# Shaping a nanobody against a Leptospira UTRA domain protein

Our target is a UTRA domain-containing protein from Leptospira, possibly just one domain of it.

Target sequence: MGHLVEGSTFSIHDSHSEYESLVNPGEEFEFHPWLASRIRDRIGMPDSILRLQEISCDEASCPVTETRVEVLRGQTLEPLYLFRFGRRKEQISKLDFQLSFERQKKLS

The site combines a helical face, including L95, D96, L99 and R103, with strand residues E66, R84 and F85 and loops around P63, G86 and R87.

We start from this nanobody: QWQLVESGGGLVQAGGSLRLSCTASGFSIRFFYLGWYRQTAGNEREWVAFIDNLGDTLYADSVKGRFTISRDNAKNTVYLQMNSLKPEDTAVYYCAALDLNTPPDDDEFRYWGQGTPVTVSS

This is the structural model for those sequences.
């Protein structure tokens, strides 16, 4: 018997891709030169664990790109903050960061 | 082949409101970040507002609380609702677009409309 036969067996086509990466304190994401360090510095949590998730869709009808970074409490992995970016993980710019950070200020 | 066309500018009394529109042709705005800039005679263009593809917004301090940027991807249009207008808001207003597939340190808007003039009289 396969894994979850229902989901895996009936998927004919899925051009959508998902990516996940997790970095420990002091680590930077391999694909971006400053994102992890800037997040930790700006929120004042140098010892945080960061979990990045990216969803991209190749279909013309559903061209979605969103990168999310959760700031996690190191011992429990409790999510404390969520940054959202409208770009692929490698392409996040300082403007994208400023926009996402200002949204955090408004919610907290 | 691509085009951004602003509309909705005109003459308005101080304290009044205007709604600017910018419609794109030749490309879909859903793949772009969008902004509004303004320019007064003898000065450089000044950033006013920015909206990303997720709907998150950022405003210049001089317009916070008075101006609202929004987008309607189905109509391929971005809007600037300007309330509580002041004579200092008199300018030519330009919409601009930033391609999402630009390099990460290239935040320069490269797609521009021709502008729509706004005059706020006292």
């Amino acid at each position: 018997m396969g894994h979850l036969v229902e989901g895996s067996t009936f998927s004919i086509h899925d051009s959508h891709s998902e990516y996940e990466s997790l970095v420990n304190p002091g680590e930077e994401f391999e694909f971006h030169p400053w994102l992890a360090s800037r997040i930790r510095d700006r929120i004042g949590m140098p010892d945080s664990i960061l979990r990045l998730q990216e969803i991209s869709c190749d279909e013309a009808s559903c061209p979605v790109t969103e990168t999310r970074v959760e700031v996690l409490r190191g011992q429990t992995l409790e999510p404390l903050y969520l940054f959202r970016f409208g770009r692929r993980k490698e392409q996040i710019s300082k403007l994208d960061f400023q926009l996402s950070f200002e949204r955090q200020k408004k919610l907290s | 082949q691509w085009q951004l066309v602003e509309s909705g500018g005109g003459l308005v009394q101080a304290g009044g409101s205007l709604r600017l529109s910018c419609t794109a042709s030749g490309f879909s705005i859903r793949f772009f970040y969008l902004g509004w800039y303004r320019q007064t005679a003898g000065n450089e263009r000044e950033w006013v507002a920015f909206i990303d593809n997720l709907g998150d917004t950022l405003y210049a301090d001089s317009v916070k609380g008075r101006f609202t940027i929004s987008r309607d991807n189905a109509k391929n249009t971005v809007y600037l609702q300007m309330n509580s207008l002041k004579p200092e808001d008199t300018a030519v207003y330009y919409c601009a677009a930033l391609d999402l597939n630009t390099p990460p340190d290239d935040d320069e808007f490269r797609y521009w409309g021709q502008g729509t003039p706004v005059t706020v009289s006292s």

Numbering runs sequentially along each chain, with no antibody scheme, and every mutation is in the binder. All structures and binding effects here are computed, and none has been tested at the bench. We compare each candidate with the parent, the best design so far.

## 1. L to Y at position 98

In CDR3, L98 only grazes target R87 and L95. Following this mutation, predicted binding is greatly reduced. No reliable pose emerges, though a bulky ring may fit poorly here. We keep leucine.

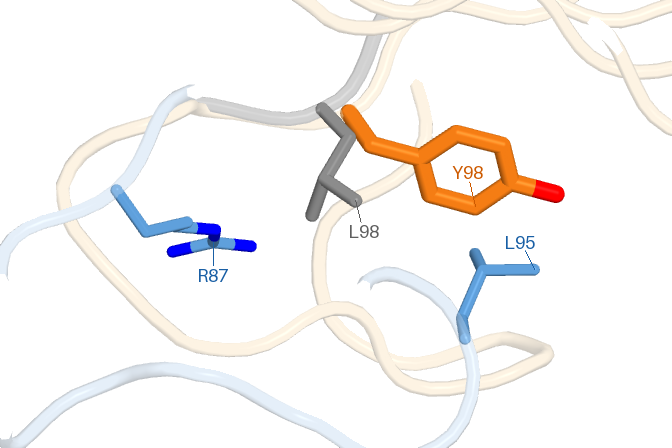
L to Y at position 98 near target R87 and L95, with the old side chain gray, the new one orange and target residues blue. Each close-up shows one of several predicted models, with close polar atoms joined by dashes; the text follows the consensus of the predictions, so the two can differ.

## 2. L to E at position 54

In CDR2, L54 rests against target E66, R84, F85 and G86. Relative to the parent, this candidate is predicted to bind worse. Its placement is uncertain, but glutamate plausibly sacrifices nonpolar packing and brings a like charge toward target E66.

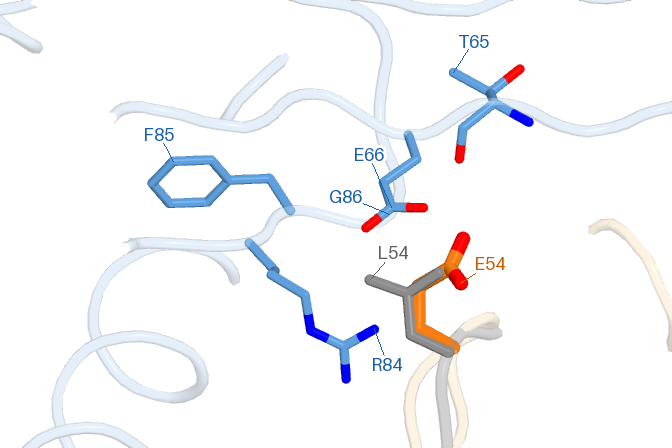
L to E at position 54, overlaid on the parent's pose, with target E66, R84, F85 and G86.

## 3. F to L at position 31, N to H at position 53

F31 in CDR1 leans on target P63, while N53 in CDR2 touches target G86 and hydrogen-bonds to its backbone. If we introduce both mutations, the computed verdict is impaired binding. The complex is unsettled, and we cannot apportion the blame.

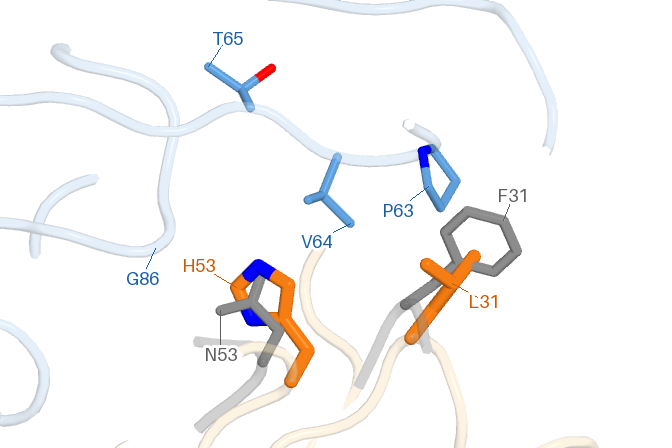
F to L at position 31 and N to H at position 53, with target P63, V64 and G86.

## 4. N to V at position 53

Now only N53, the partner of target G86, changes. The prediction marks this mutation as affinity-reducing. We have no dependable pose, but valine's side chain cannot hydrogen-bond, which may contribute.

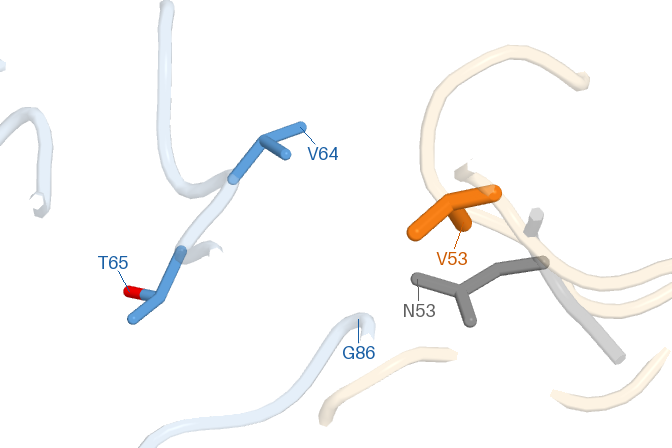
N to V at position 53, with target V64, T65 and G86.

## 5. L to P at position 100

L100 in CDR3 brushes target G86, R87 and Q91. The modelled effect on binding is strongly favorable, and this becomes the parent.

P100 packs against target R87 and makes a backbone hydrogen bond to it. Binder F31 gains contact with target C62, while binder Y33 and T102 lose their contacts with R87. Proline restricts the backbone, so it may hold the loop in a shape that suits this arginine.

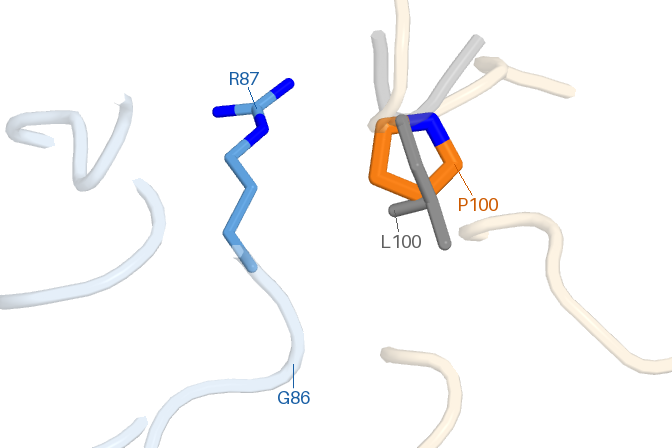
L to P at position 100, with target G86 and R87.

## 6. N to H at position 53

Binder N53 still hydrogen-bonds to target G86. Introduce histidine and what you get is a steep decline in predicted binding.

H53 keeps that bond and adds contact with target V64. However, binder L54 loses its backbone hydrogen bond to target R84, and binder L58 leaves target L99. The ring may unsettle the rest of CDR2 in this parent.

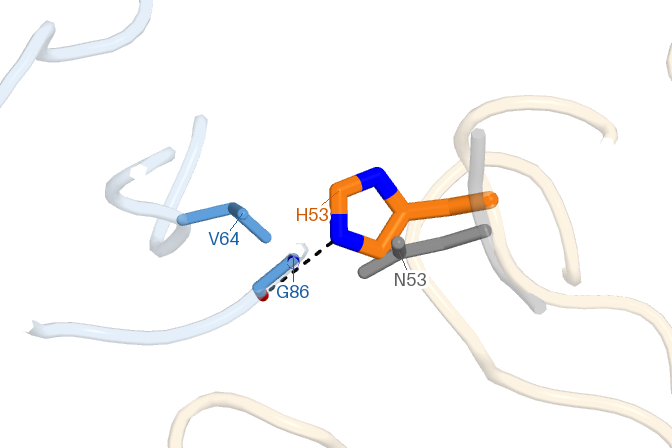
N to H at position 53, with target V64 and G86.

## 7. N to H at position 53, P to D at position 103

N53 meets target G86, whereas P103 in CDR3 has no consistent partner. With these mutations, modelled binding is sharply reduced, and no clear pose forms. Histidine alone already does badly, so the aspartate's role is unknown.

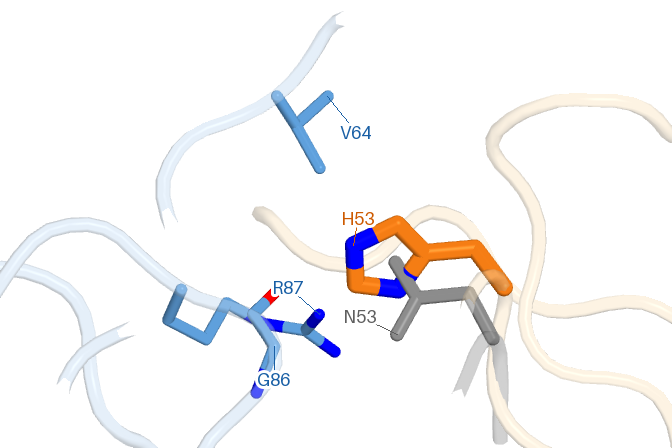
N to H at position 53, with target V64, G86 and R87.

## 8. N to H at position 53, L to V at position 58

Within CDR2, N53 contacts target G86, and L58 lies on target L99 and E102. Compared with the parent, this pair is expected to bind far worse. Valine may fall short of the helix, but the geometry is uncertain and histidine could account for the loss.

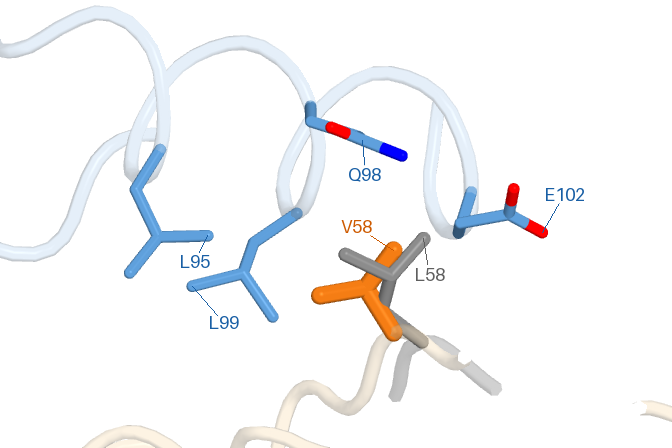
L to V at position 58, with target L95, Q98, L99 and E102.

## 9. L to E at position 98

Binder L98 lightly touches target R87. If glutamate goes in, the predicted verdict is impairment.

E98 finds no lasting partner. Binder P104 loses target Q91, and binder D107 loses both its salt bridge to target R87 and its hydrogen bond to target S93. The added charge may disturb CDR3, despite the nearby arginine.

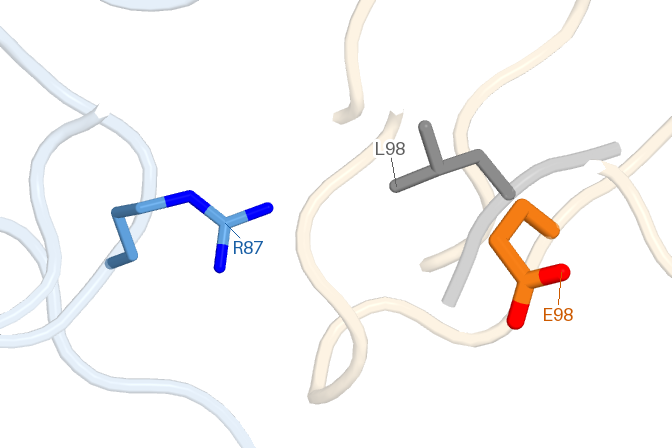
L to E at position 98, with target R87.

## 10. N to M at position 101, P to L at position 104

In CDR3, N101 skims target P63 and Q91, and P104 sits against Q91. The computation labels this pair strongly affinity-reducing. Removing proline might loosen the loop, but we have neither a trustworthy pose nor a way to separate the mutations.

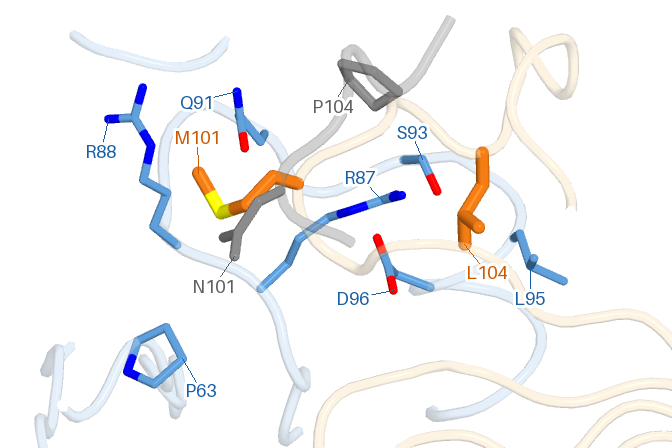
N to M at position 101 and P to L at position 104, overlaid on the parent's pose, with target P63, R87, Q91 and L95.

## 11. D to N at position 52, N to H at position 53

In CDR2, D52 lies against target L99, and N53 bonds to target G86. The predicted effect on binding is highly favorable, and we carry both mutations forward.

N52 still touches target L99. H53 rests on target G86 without the hydrogen bond, and binder L54 loses target F85, so the contacts do not explain the gain. Histidine alone does badly in the same parent, which means N52 makes the difference alongside it. Perhaps a neutral amide is easier to bury against leucine than a charged carboxylate. We have not seen N52 without H53.

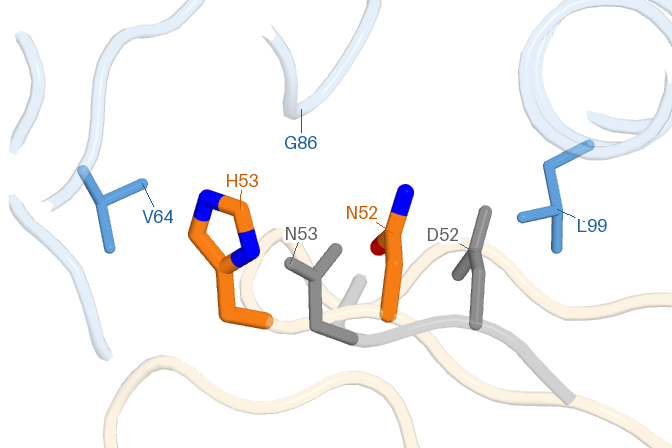
D to N at position 52 and N to H at position 53, with target V64, G86 and L99.

## 12. L to R at position 58, E to Y at position 108

L58 now covers target Q98, L99 and E102, while E108 in CDR3 makes no regular contact. Make both mutations and you get a large drop in expected binding. No pose is well defined. Arginine may suit this packing role poorly, though either mutation could be responsible.

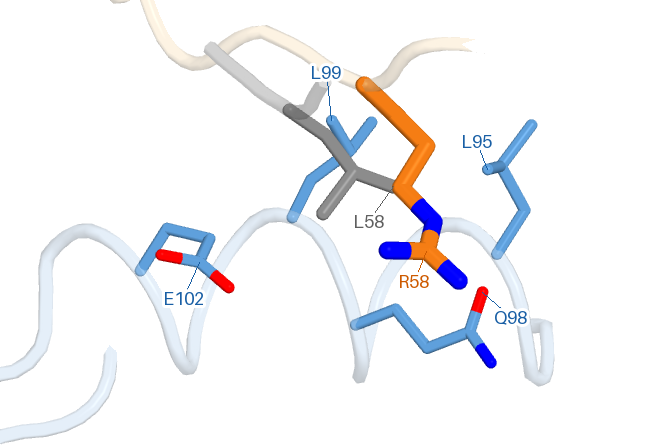
L to R at position 58, with target L95, Q98, L99 and E102.

## 13. N to L at position 52, L to D at position 98

N52 contacts target L99, and L98 just reaches target R87 and L95. After these mutations, computed binding is much reduced, with no reliable placement. The acid at 98 echoes the earlier glutamate, but losing the amide at 52 may also matter.

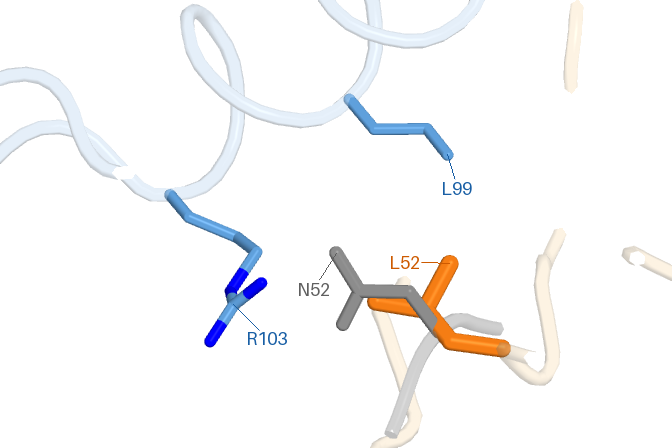
N to L at position 52, with target L99 and R103.

## 14. T to Y at position 102

T102 in CDR3 makes only glancing contact with target Q91. Against the parent, this candidate is predicted to bind much worse. Y102 merely brushes target R87, and the contacts leave the loss unexplained.

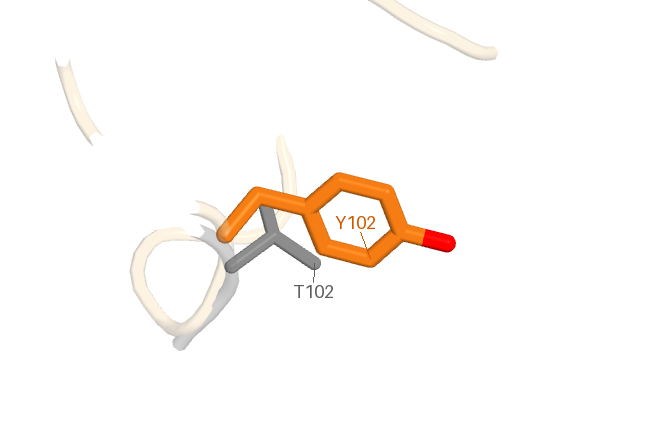
T to Y at position 102, with no target residue close enough to draw.

## 15. Y to E at position 33, F to I at position 50

Y33 in CDR1 packs against and hydrogen-bonds to target D96 and the G86 backbone. F50 in CDR2 rests on target L95. If both change, the modelled verdict is severe impairment.

E33 forms a salt bridge with target R87 but sits near negatively charged target D96. I50 touches target L95 and L99, while binder N52 and D56 lose L99. Repulsion and lost aromatic packing may outweigh the new bridge, though neither mutation is isolated.

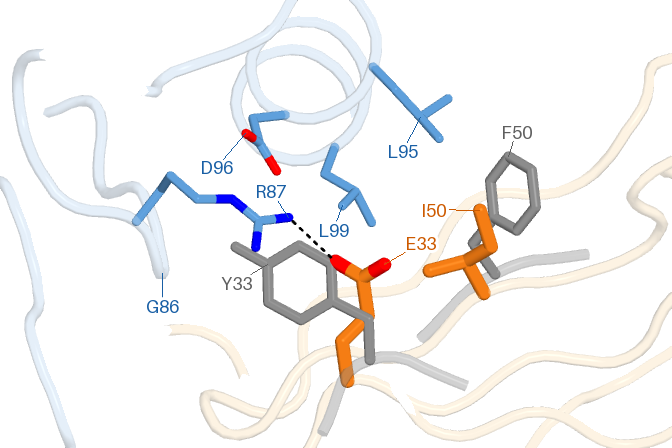
Y to E at position 33 and F to I at position 50, with target G86, R87, L95, D96 and L99.

## 16. L to W at position 54, P to S at position 104

L54 contacts target E66, R84 and G86, with a backbone hydrogen bond to R84, and P104 meets target Q91. The prediction classes this pair as affinity-reducing, so the parent stands.

W54 additionally reaches target F85 and R103, and its backbone bond moves to R103. S104 scarcely meets target Q91. Binder D56 loses its salt bridge to target R84, binder L58 leaves target L99 and E102, and binder D107 approaches the like charge of target D96. The larger ring may gain contacts at its neighbors' expense, although serine could share the blame.

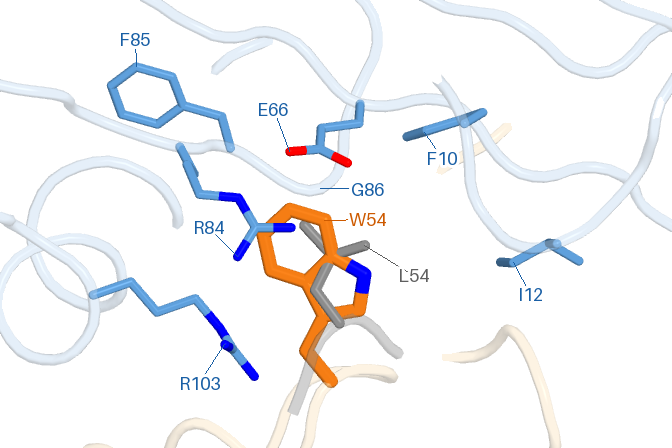
L to W at position 54, with target E66, R84, F85, G86 and R103.

## What this target wants

The best design is candidate 11, predicted to bind far better than the start. It carries D to N at position 52, N to H at position 53 and L to P at position 100.

Final sequence: QWQLVESGGGLVQAGGSLRLSCTASGFSIRFFYLGWYRQTAGNEREWVAFINHLGDTLYADSVKGRFTISRDNAKNTVYLQMNSLKPEDTAVYYCAALDPNTPPDDDEFRYWGQGTPVTVSS

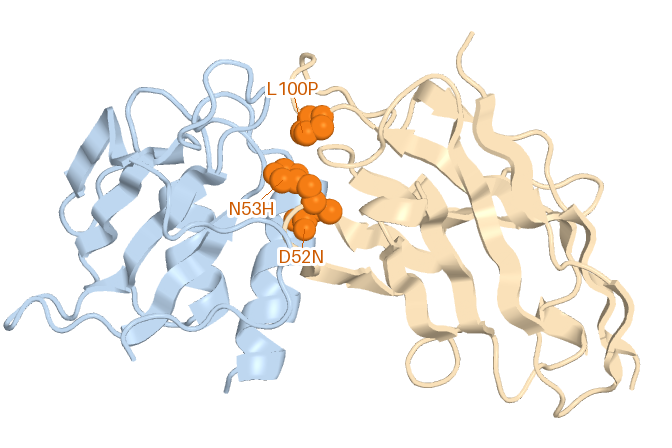
The final complex, with the target pale blue, the binder pale orange and side chains that differ from the start as orange spheres.

In this confidently modelled interface, binder F50, L58 and F109 supply nonpolar packing along the target helix. Binder L54 lies on the strands, and F31 covers target P63 and V64. Binder Y33 hydrogen-bonds to target G86 and D96. Salt bridges join binder D56 to target R84 and R103, binder R30 to target E59, and binder K64 to target E102.

The predictions favor proline at 100, with its backbone bonded to target R87, and a neutral amide at 52 when histidine occupies 53. They favor keeping leucine at 54 and 98 and threonine at 102. Less directly, since the evidence comes from paired mutations, they support aromatics at 31, 33 and 50, leucine at 58 and proline at 104. They disfavor acids at 54 and 98, tyrosine at 98 or 102, and H53 beside D52.